Interviewer: The target is a DUF2877 domain-containing protein from Enterococcus.

Target sequence: MVWSQIEGTIDEINPKLIYNLKNNFQSLGIDEKTELVANERDQLLIEEFLDANWENHEFFQQFVAHFLGRGIGLTPSGDDMLMGMIMISNSFSMPMEWSSFILTQLERTQTTKVSDAYYKALLSGYISTQFVSLLQIIKDKKMTDWNEAISRIADYGHTSGWDTLFGIFLFLQKLEKSLS

Starting minibinder: MSAKEFVEDMREILETLMAFFKRKAEEGNEEEKELLAEVMEEMREEFKKQGLSDEFEEFYKKLR

The predicted pose of the binder on its target:
């Protein structure tokens, strides 16, 4: 399954669109549904992510190193979050070095083989149907199906859907902050 | 999580990965064959932990 990227650059991205989209995600109460932020270190890294210069590659490599493989199950929560960030970043054609950060870290830190393969598929443009549906709604700005799309993702795994939505939300928060 | 929900979640993951692996095989890329085998063995063990080994084997046959 492959999705179409949302075309655009930061200079062409509508701040009102990003603000409204971020608020739609915020209204879901994602912070209360994910267990990813378990301690002070997690919280500090999230805050630092929101404030980091987009070109601070050293920090982004550190961020990936902290969260990749974090959690239990075949798709650990940290991997789900990072995949959410990659999905939405690619949809806005953001010049992030995700391939470099992820592939470098996979050589250093072990996660599940399922996540390893899923990262490689994602970086090649393959994502599962429920996320394709959400990204298409965002790309087309057709929000009438928003609740159904979110519900499909929220039913995915115990926390995996919410962890992925958290990654999307964090990226949108950062993007909004950089536009203000 | 129910067994039904678990199996459906795993199906979505595998369908995505199988599309990727099939494309790589069509390109003659042998490097991904080892990863696919590792993925399938990892999933078999997880289904076994959930008491769903028969469900995995039936599922695997449908994918092949």
């Amino acid at each position: 399954m492959v999705w179409s990227q949302i075309e655009g650059t930061i200079d062409e991205i509508n701040p009102k669109l990003i603000y409204n989209l971020k608020n739609n995600f915020q209204s879901l109460g994602i912070d209360e549904k994910t267990e990813l932020v378990a301690n002070e270190r997690d919280q500090l890294l999230i805050e630092e992510f929101l404030d980091a210069n987009w070109e601070n590659h050293e920090f982004f490599q550190q961020f990936v190193a902290h969260f990749l493989g974090r959690g239990i199950g075949l798709t650990p929560s940290g991997d789900d979050m990072l995949m959410g960030m990659i999905m939405i970043s690619n949809s806005f054609s953001m010049p992030m070095e995700w391939s470099s950060f992820i592939l470098t870290q996979l050589e250093r830190t072990q996660t599940t083989k399922v996540s390893d393969a899923y990262y490689k598929a994602l970086l090649s443009g393959y994502i599962s149907t429920q996320f394709v549906s959400l990204l298409q709604i965002i790309k087309d700005k057709k929000m009438t199906d928003w609740n159904e799309a979110i519900s499909r993702i929220a039913d995915y795994g115990h926390t995996s859907g919410w962890d992925t939505l958290f990654g999307i939300f964090l990226f949108l928060q950062k993007l909004e902050k950089s536009l203000s | 999580m129910s067994a039904k929900e678990f199996v459906e979640d795993m199906r979505e993951i595998l369908e995505t990965l199988m599309a990727f692996f099939k494309r790589k095989a069509e390109e003659g890329n042998e490097e991904e064959k080892e990863l696919l085998a590792e993925v399938m063995e990892e999933m078999r063990e997880e289904f076994k932990k959930q008491g769903l080994s028969d469900e995995f084997e039936e599922f695997y046959k449908k994918l092949r």

Designer: All structures and binding effects here are computed predictions, not laboratory measurements.

Interviewer: What does Arg23Asp + Leu35Lys do to predicted affinity?

Designer: It leaves it about the same, so the start remains the reference. In the binder's first helix, Asp23 keeps arginine's contact with target Tyr126 and adds a hydrogen bond. In the second, Leu35 lay against target Lys113, Asp116 and Ala117, whereas Lys35 sits near the like-charged Lys120. Gain and loss may cancel.

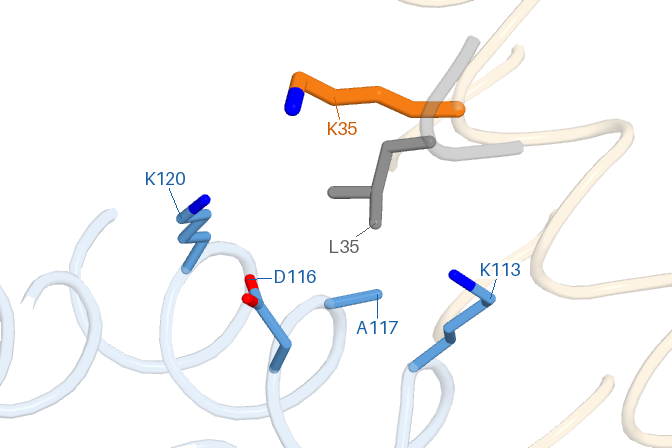
Leu35Lys near target Lys113, Asp116, Ala117 and Lys120, with the old side chain gray, the new orange and target residues blue. Here and below, any dashes link polar atoms that lie close in one sampled model; the description keeps to bonds found in a majority of the models.

Interviewer: Would Phe20Val + Arg23Phe likely compromise the binder's hold?

Designer: Yes, the predicted hold is far weaker. In the first helix, Phe20 spanned target Lys120, Ala121, Ser124 and Tyr126. Valine reaches only Tyr126, which Phe23 also touches, as arginine did. Losing the broad ring at 20 probably hurts, though binder Asp9 also loses its hydrogen bond to target Gly157.

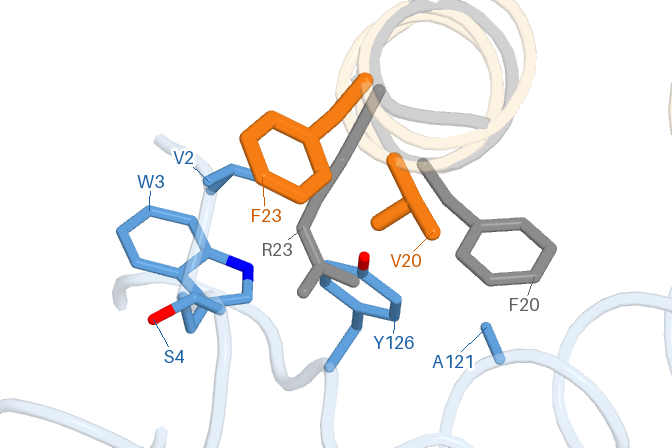
Phe20Val + Arg23Phe near target Trp3, Ala121 and Tyr126, with the old binder laid onto the new pose.

Interviewer: Does Glu38Asn + Glu46Phe disrupt association?

Designer: Yes, severely, in the prediction. These second-helix glutamates met target Lys113, through a salt bridge, and Leu74, respectively. The new design cannot be placed reliably, so its contacts can't tell us which mutation matters.

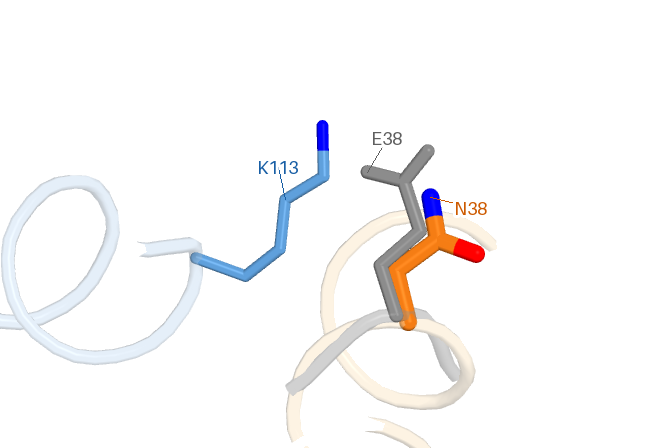
Glu38Asn beside target Lys113.

Interviewer: How does Phe21Lys + Glu38Tyr affect the favourability of binding?

Designer: It is predicted to fall sharply. A charge replaces the first-helix ring that rested on target Ala117, and the salt bridge to target Lys113 is removed. Lysine may suit that nonpolar spot poorly, but with no trustworthy bound arrangement, the cause stays uncertain.

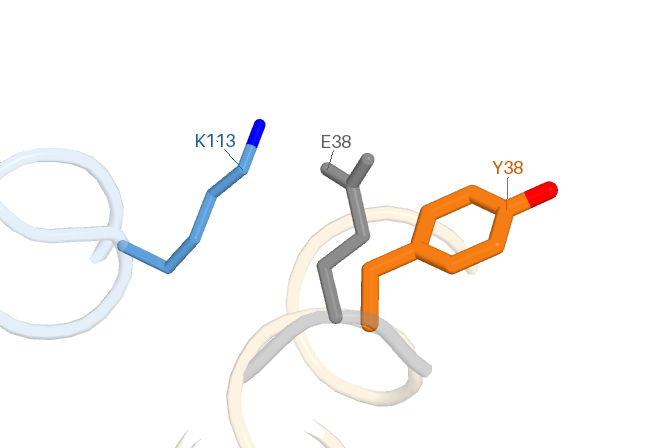
Glu38Tyr beside target Lys113.

Interviewer: Is Thr16Val + Phe20Tyr predicted to be the better binder?

Designer: Yes, and it becomes the reference. Thr16, in the first helix, touched target Tyr118, Tyr126 and Ile127. Valine keeps both tyrosines and trades Ile127 for Trp3 and Ser128, while Tyr20 preserves phenylalanine's contacts. Swapping threonine's hydroxyl for a methyl plausibly suits those aromatic neighbours, but either mutation could be responsible.

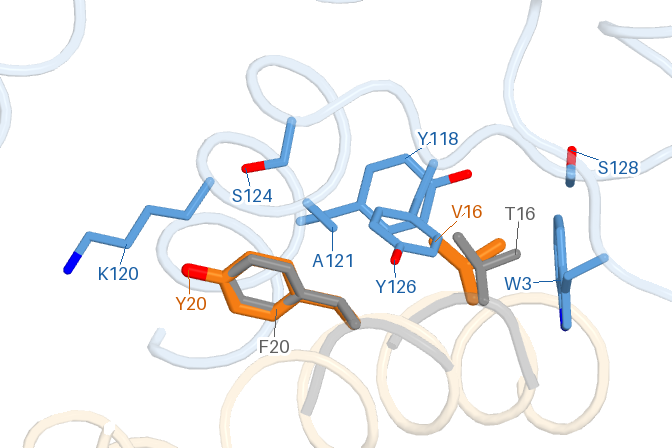
Thr16Val + Phe20Tyr among target Trp3, Tyr118, Lys120, Ala121, Ser124, Tyr126 and Ser128.

Interviewer: What happens to affinity with Glu12Asp + Glu34Lys?

Designer: Little is predicted to change, and the reference stays. The shorter Asp12, in the first helix, keeps target Tyr156 but lets go of target Met1. Second-helix position 34 has no lasting target contact with either charge, which may explain its tolerance.

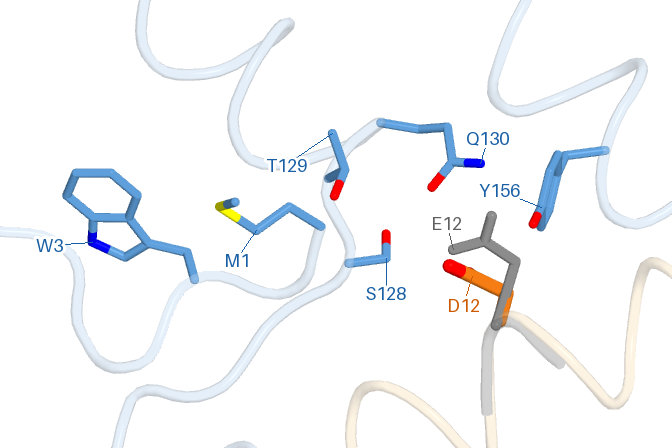
Glu12Asp near target Met1, Trp3, Gln130 and Tyr156.

Interviewer: Would Ala19Leu + Phe21Met likely loosen the hold?

Designer: Yes, greatly, by prediction. In the first helix, Ala19 touched target Trp3 and Tyr126, while leucine keeps only Tyr126. Met21 gives up phenylalanine's contact with target Ala117, and several second-helix contacts go too. The rigid ring may help seat both helices, though that isn't isolated here.

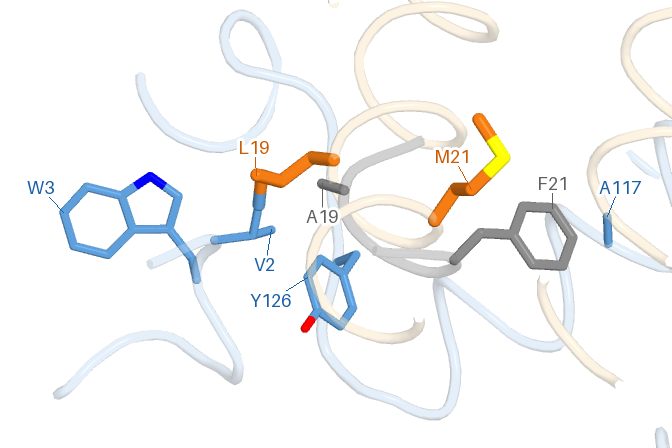
Ala19Leu + Phe21Met near target Trp3, Ala117 and Tyr126.

Interviewer: Does Val39Ile + Met43Leu interfere with association?

Designer: Yes, predicted binding is weaker. In the second helix, Val39 rested on target Lys113 and Val114, and Met43 on Val114. Both replacements only graze the target, and binder Leu35 loses target Ala117. Shape appears to matter here, since both mutations stay hydrophobic.

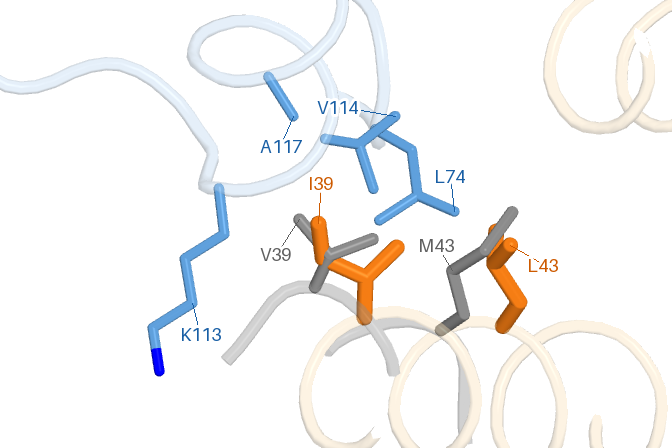
Val39Ile + Met43Leu facing target Leu74, Lys113, Val114 and Ala117.

Interviewer: How does binding favourability respond to Ala19Pro + Glu38Gln?

Designer: It goes up in the prediction, making this the new reference. Pro19 keeps target Tyr126 but loses Trp3. Gln38 still lies against target Lys113, without the salt bridge. Binder Ile13 gains target Val114 and Tyr156. Proline usually strains a helix and might reposition this one, but the mutated residues' own contacts don't explain the gain.

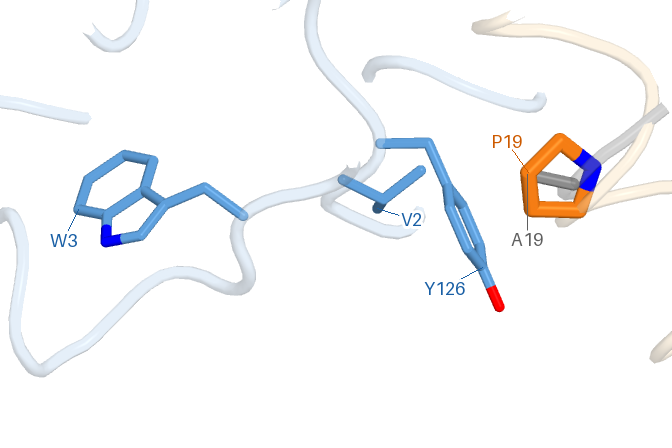
Ala19Pro near target Val2, Trp3 and Tyr126.

Interviewer: Is Leu17Val + Glu42Lys predicted to bind better?

Designer: No, worse. First-helix Val17 retains leucine's contacts with target Ala117 and Tyr118. Second-helix Glu42 touched target Leu74, Thr112 and Lys113 and hydrogen-bonded to the backbone of Lys113 and Val114. Lysine keeps only Leu74. It cannot accept hydrogen bonds from backbone amides, which is the likelier cause.

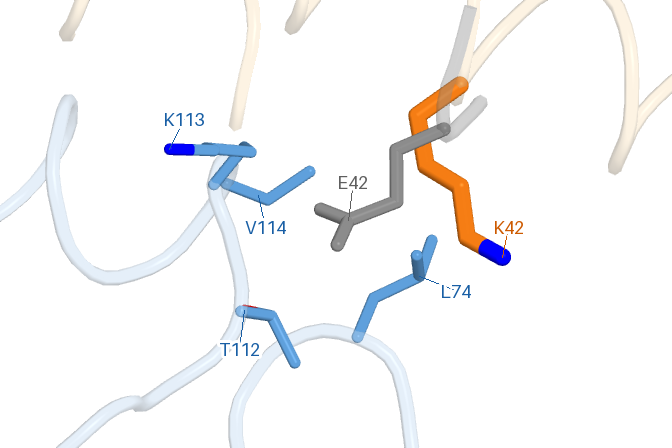
Glu42Lys near target Leu74, Thr112, Lys113 and Val114.

Interviewer: What does Asp9His + Glu15Arg do to affinity?

Designer: Predicted affinity hardly moves, so the reference stands. In the first helix, Asp9 touched target Tyr156 and hydrogen-bonded to the Gly157 backbone. Histidine rests against both without that bond, perhaps compensating through its ring. Arg15 just brushes target Trp3, where glutamate had no steady contact.

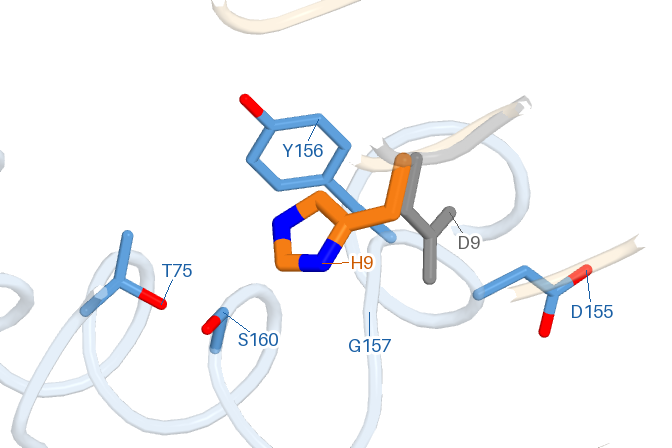
Asp9His near target Thr75, Tyr156 and Gly157.

Interviewer: Would Val16Trp + Leu17Met likely weaken the hold?

Designer: Yes, it is predicted to be much weaker. Trp16 keeps valine's target neighbours, Tyr118, Tyr126, Ile127 and Ser128, and adds Ala121. Met17 adds target Val114 to Ala117 and Tyr118, while binder Ile13 loses Val114. The added contacts don't explain the drop, but tryptophan may be too bulky for the first helix to settle.

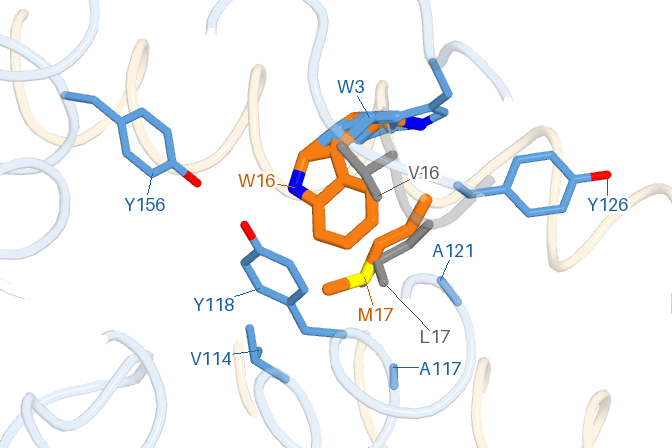
Val16Trp + Leu17Met among target Val114, Ala117, Tyr118, Ala121 and Tyr126.

Interviewer: Does Asp9His + Ile13Val disturb association?

Designer: No, predicted association is essentially unaffected, and the reference is kept. His9 again loses aspartate's backbone bond, but here hydrogen-bonds to target Thr75. A helical turn away, the smaller Val13 trades target Val114 and Tyr156 for Tyr118, apparently an adequate alternative for a nonpolar side chain.

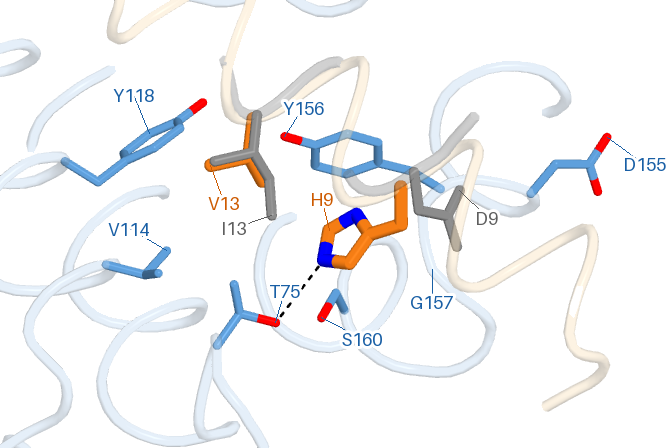
Asp9His + Ile13Val near target Thr75, Val114, Tyr118, Tyr156 and Gly157.

Interviewer: How is binding favourability affected by Ile13Leu + Met43Leu?

Designer: It is predicted to stay about level, leaving the reference in place. Leu13 keeps target Val114 and swaps Tyr156 for Tyr118. Leu43 meets Val114 as methionine did. That points toward Val39Ile in the earlier loss, although the reference has changed since.

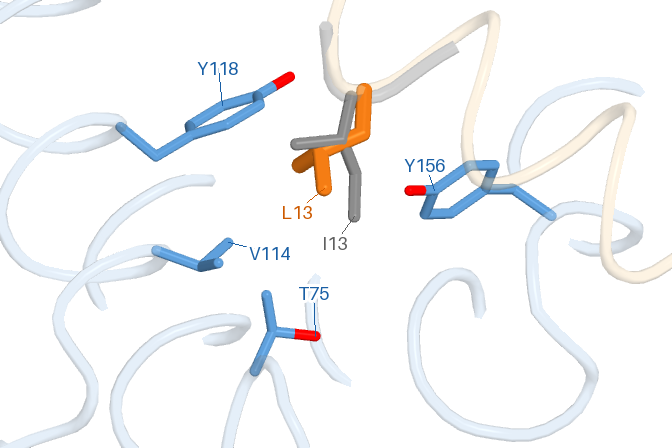
Ile13Leu near target Thr75, Val114, Tyr118 and Tyr156.

Interviewer: Is Asp9His + Gln38Glu predicted to be the better binder?

Designer: No, comparable, so neither mutation is carried forward. His9 touches only target Gly157, losing aspartate's hydrogen bond and Tyr156 contact. Glu38 restores the salt bridge with target Lys113. As the other His9 designs were also level, that bridge seems to add little.

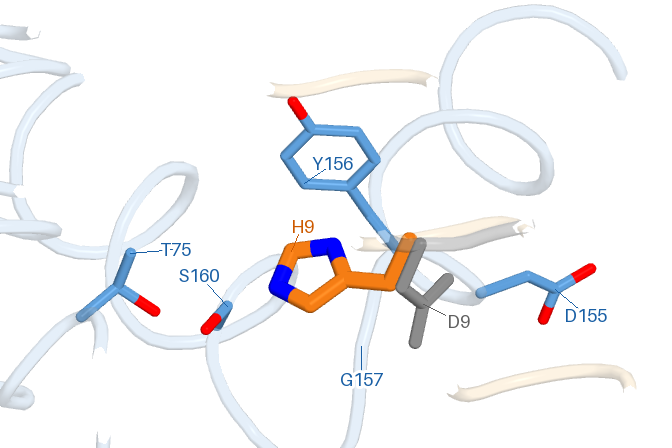
Asp9His near target Thr75, Tyr156 and Gly157.

Interviewer: Which design is best overall?

Designer: The one carrying Thr16Val + Ala19Pro + Phe20Tyr + Glu38Gln, predicted to bind far better than the start, with a confidently modelled interface.

Final sequence: MSAKEFVEDMREILEVLMPYFKRKAEEGNEEEKELLAQVMEEMREEFKKQGLSDEFEEFYKKLR

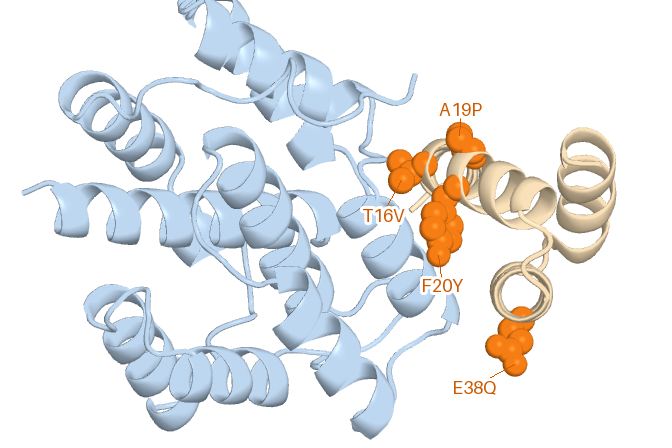
The final complex, with the target pale blue, the binder pale orange and side chains that differ from the start as orange spheres.

Interviewer: What does this target want from a binder?

Designer: On the binder's first helix, the predictions favor a compact nonpolar residue at 16 against target Tyr118 and Tyr126, an aromatic ring at 20 spanning Lys120, Ala121, Ser124 and Tyr126, and Leu17 and Phe21 over Ala117. Proline is accommodated at 19, position 13 accepts isoleucine, valine or leucine, and 9 takes aspartate or histidine.

On the second helix, they favor Glu42 bonding to the backbone of target Lys113 and Val114, valine at 39, methionine or leucine at 43, and glutamine or glutamate at 38.

They argue against bulk at 16, a small residue at 20, replacing Phe21, lysine at 42, and asparagine or tyrosine at 38. Every mutation came paired with another, so these single-position preferences remain inferences.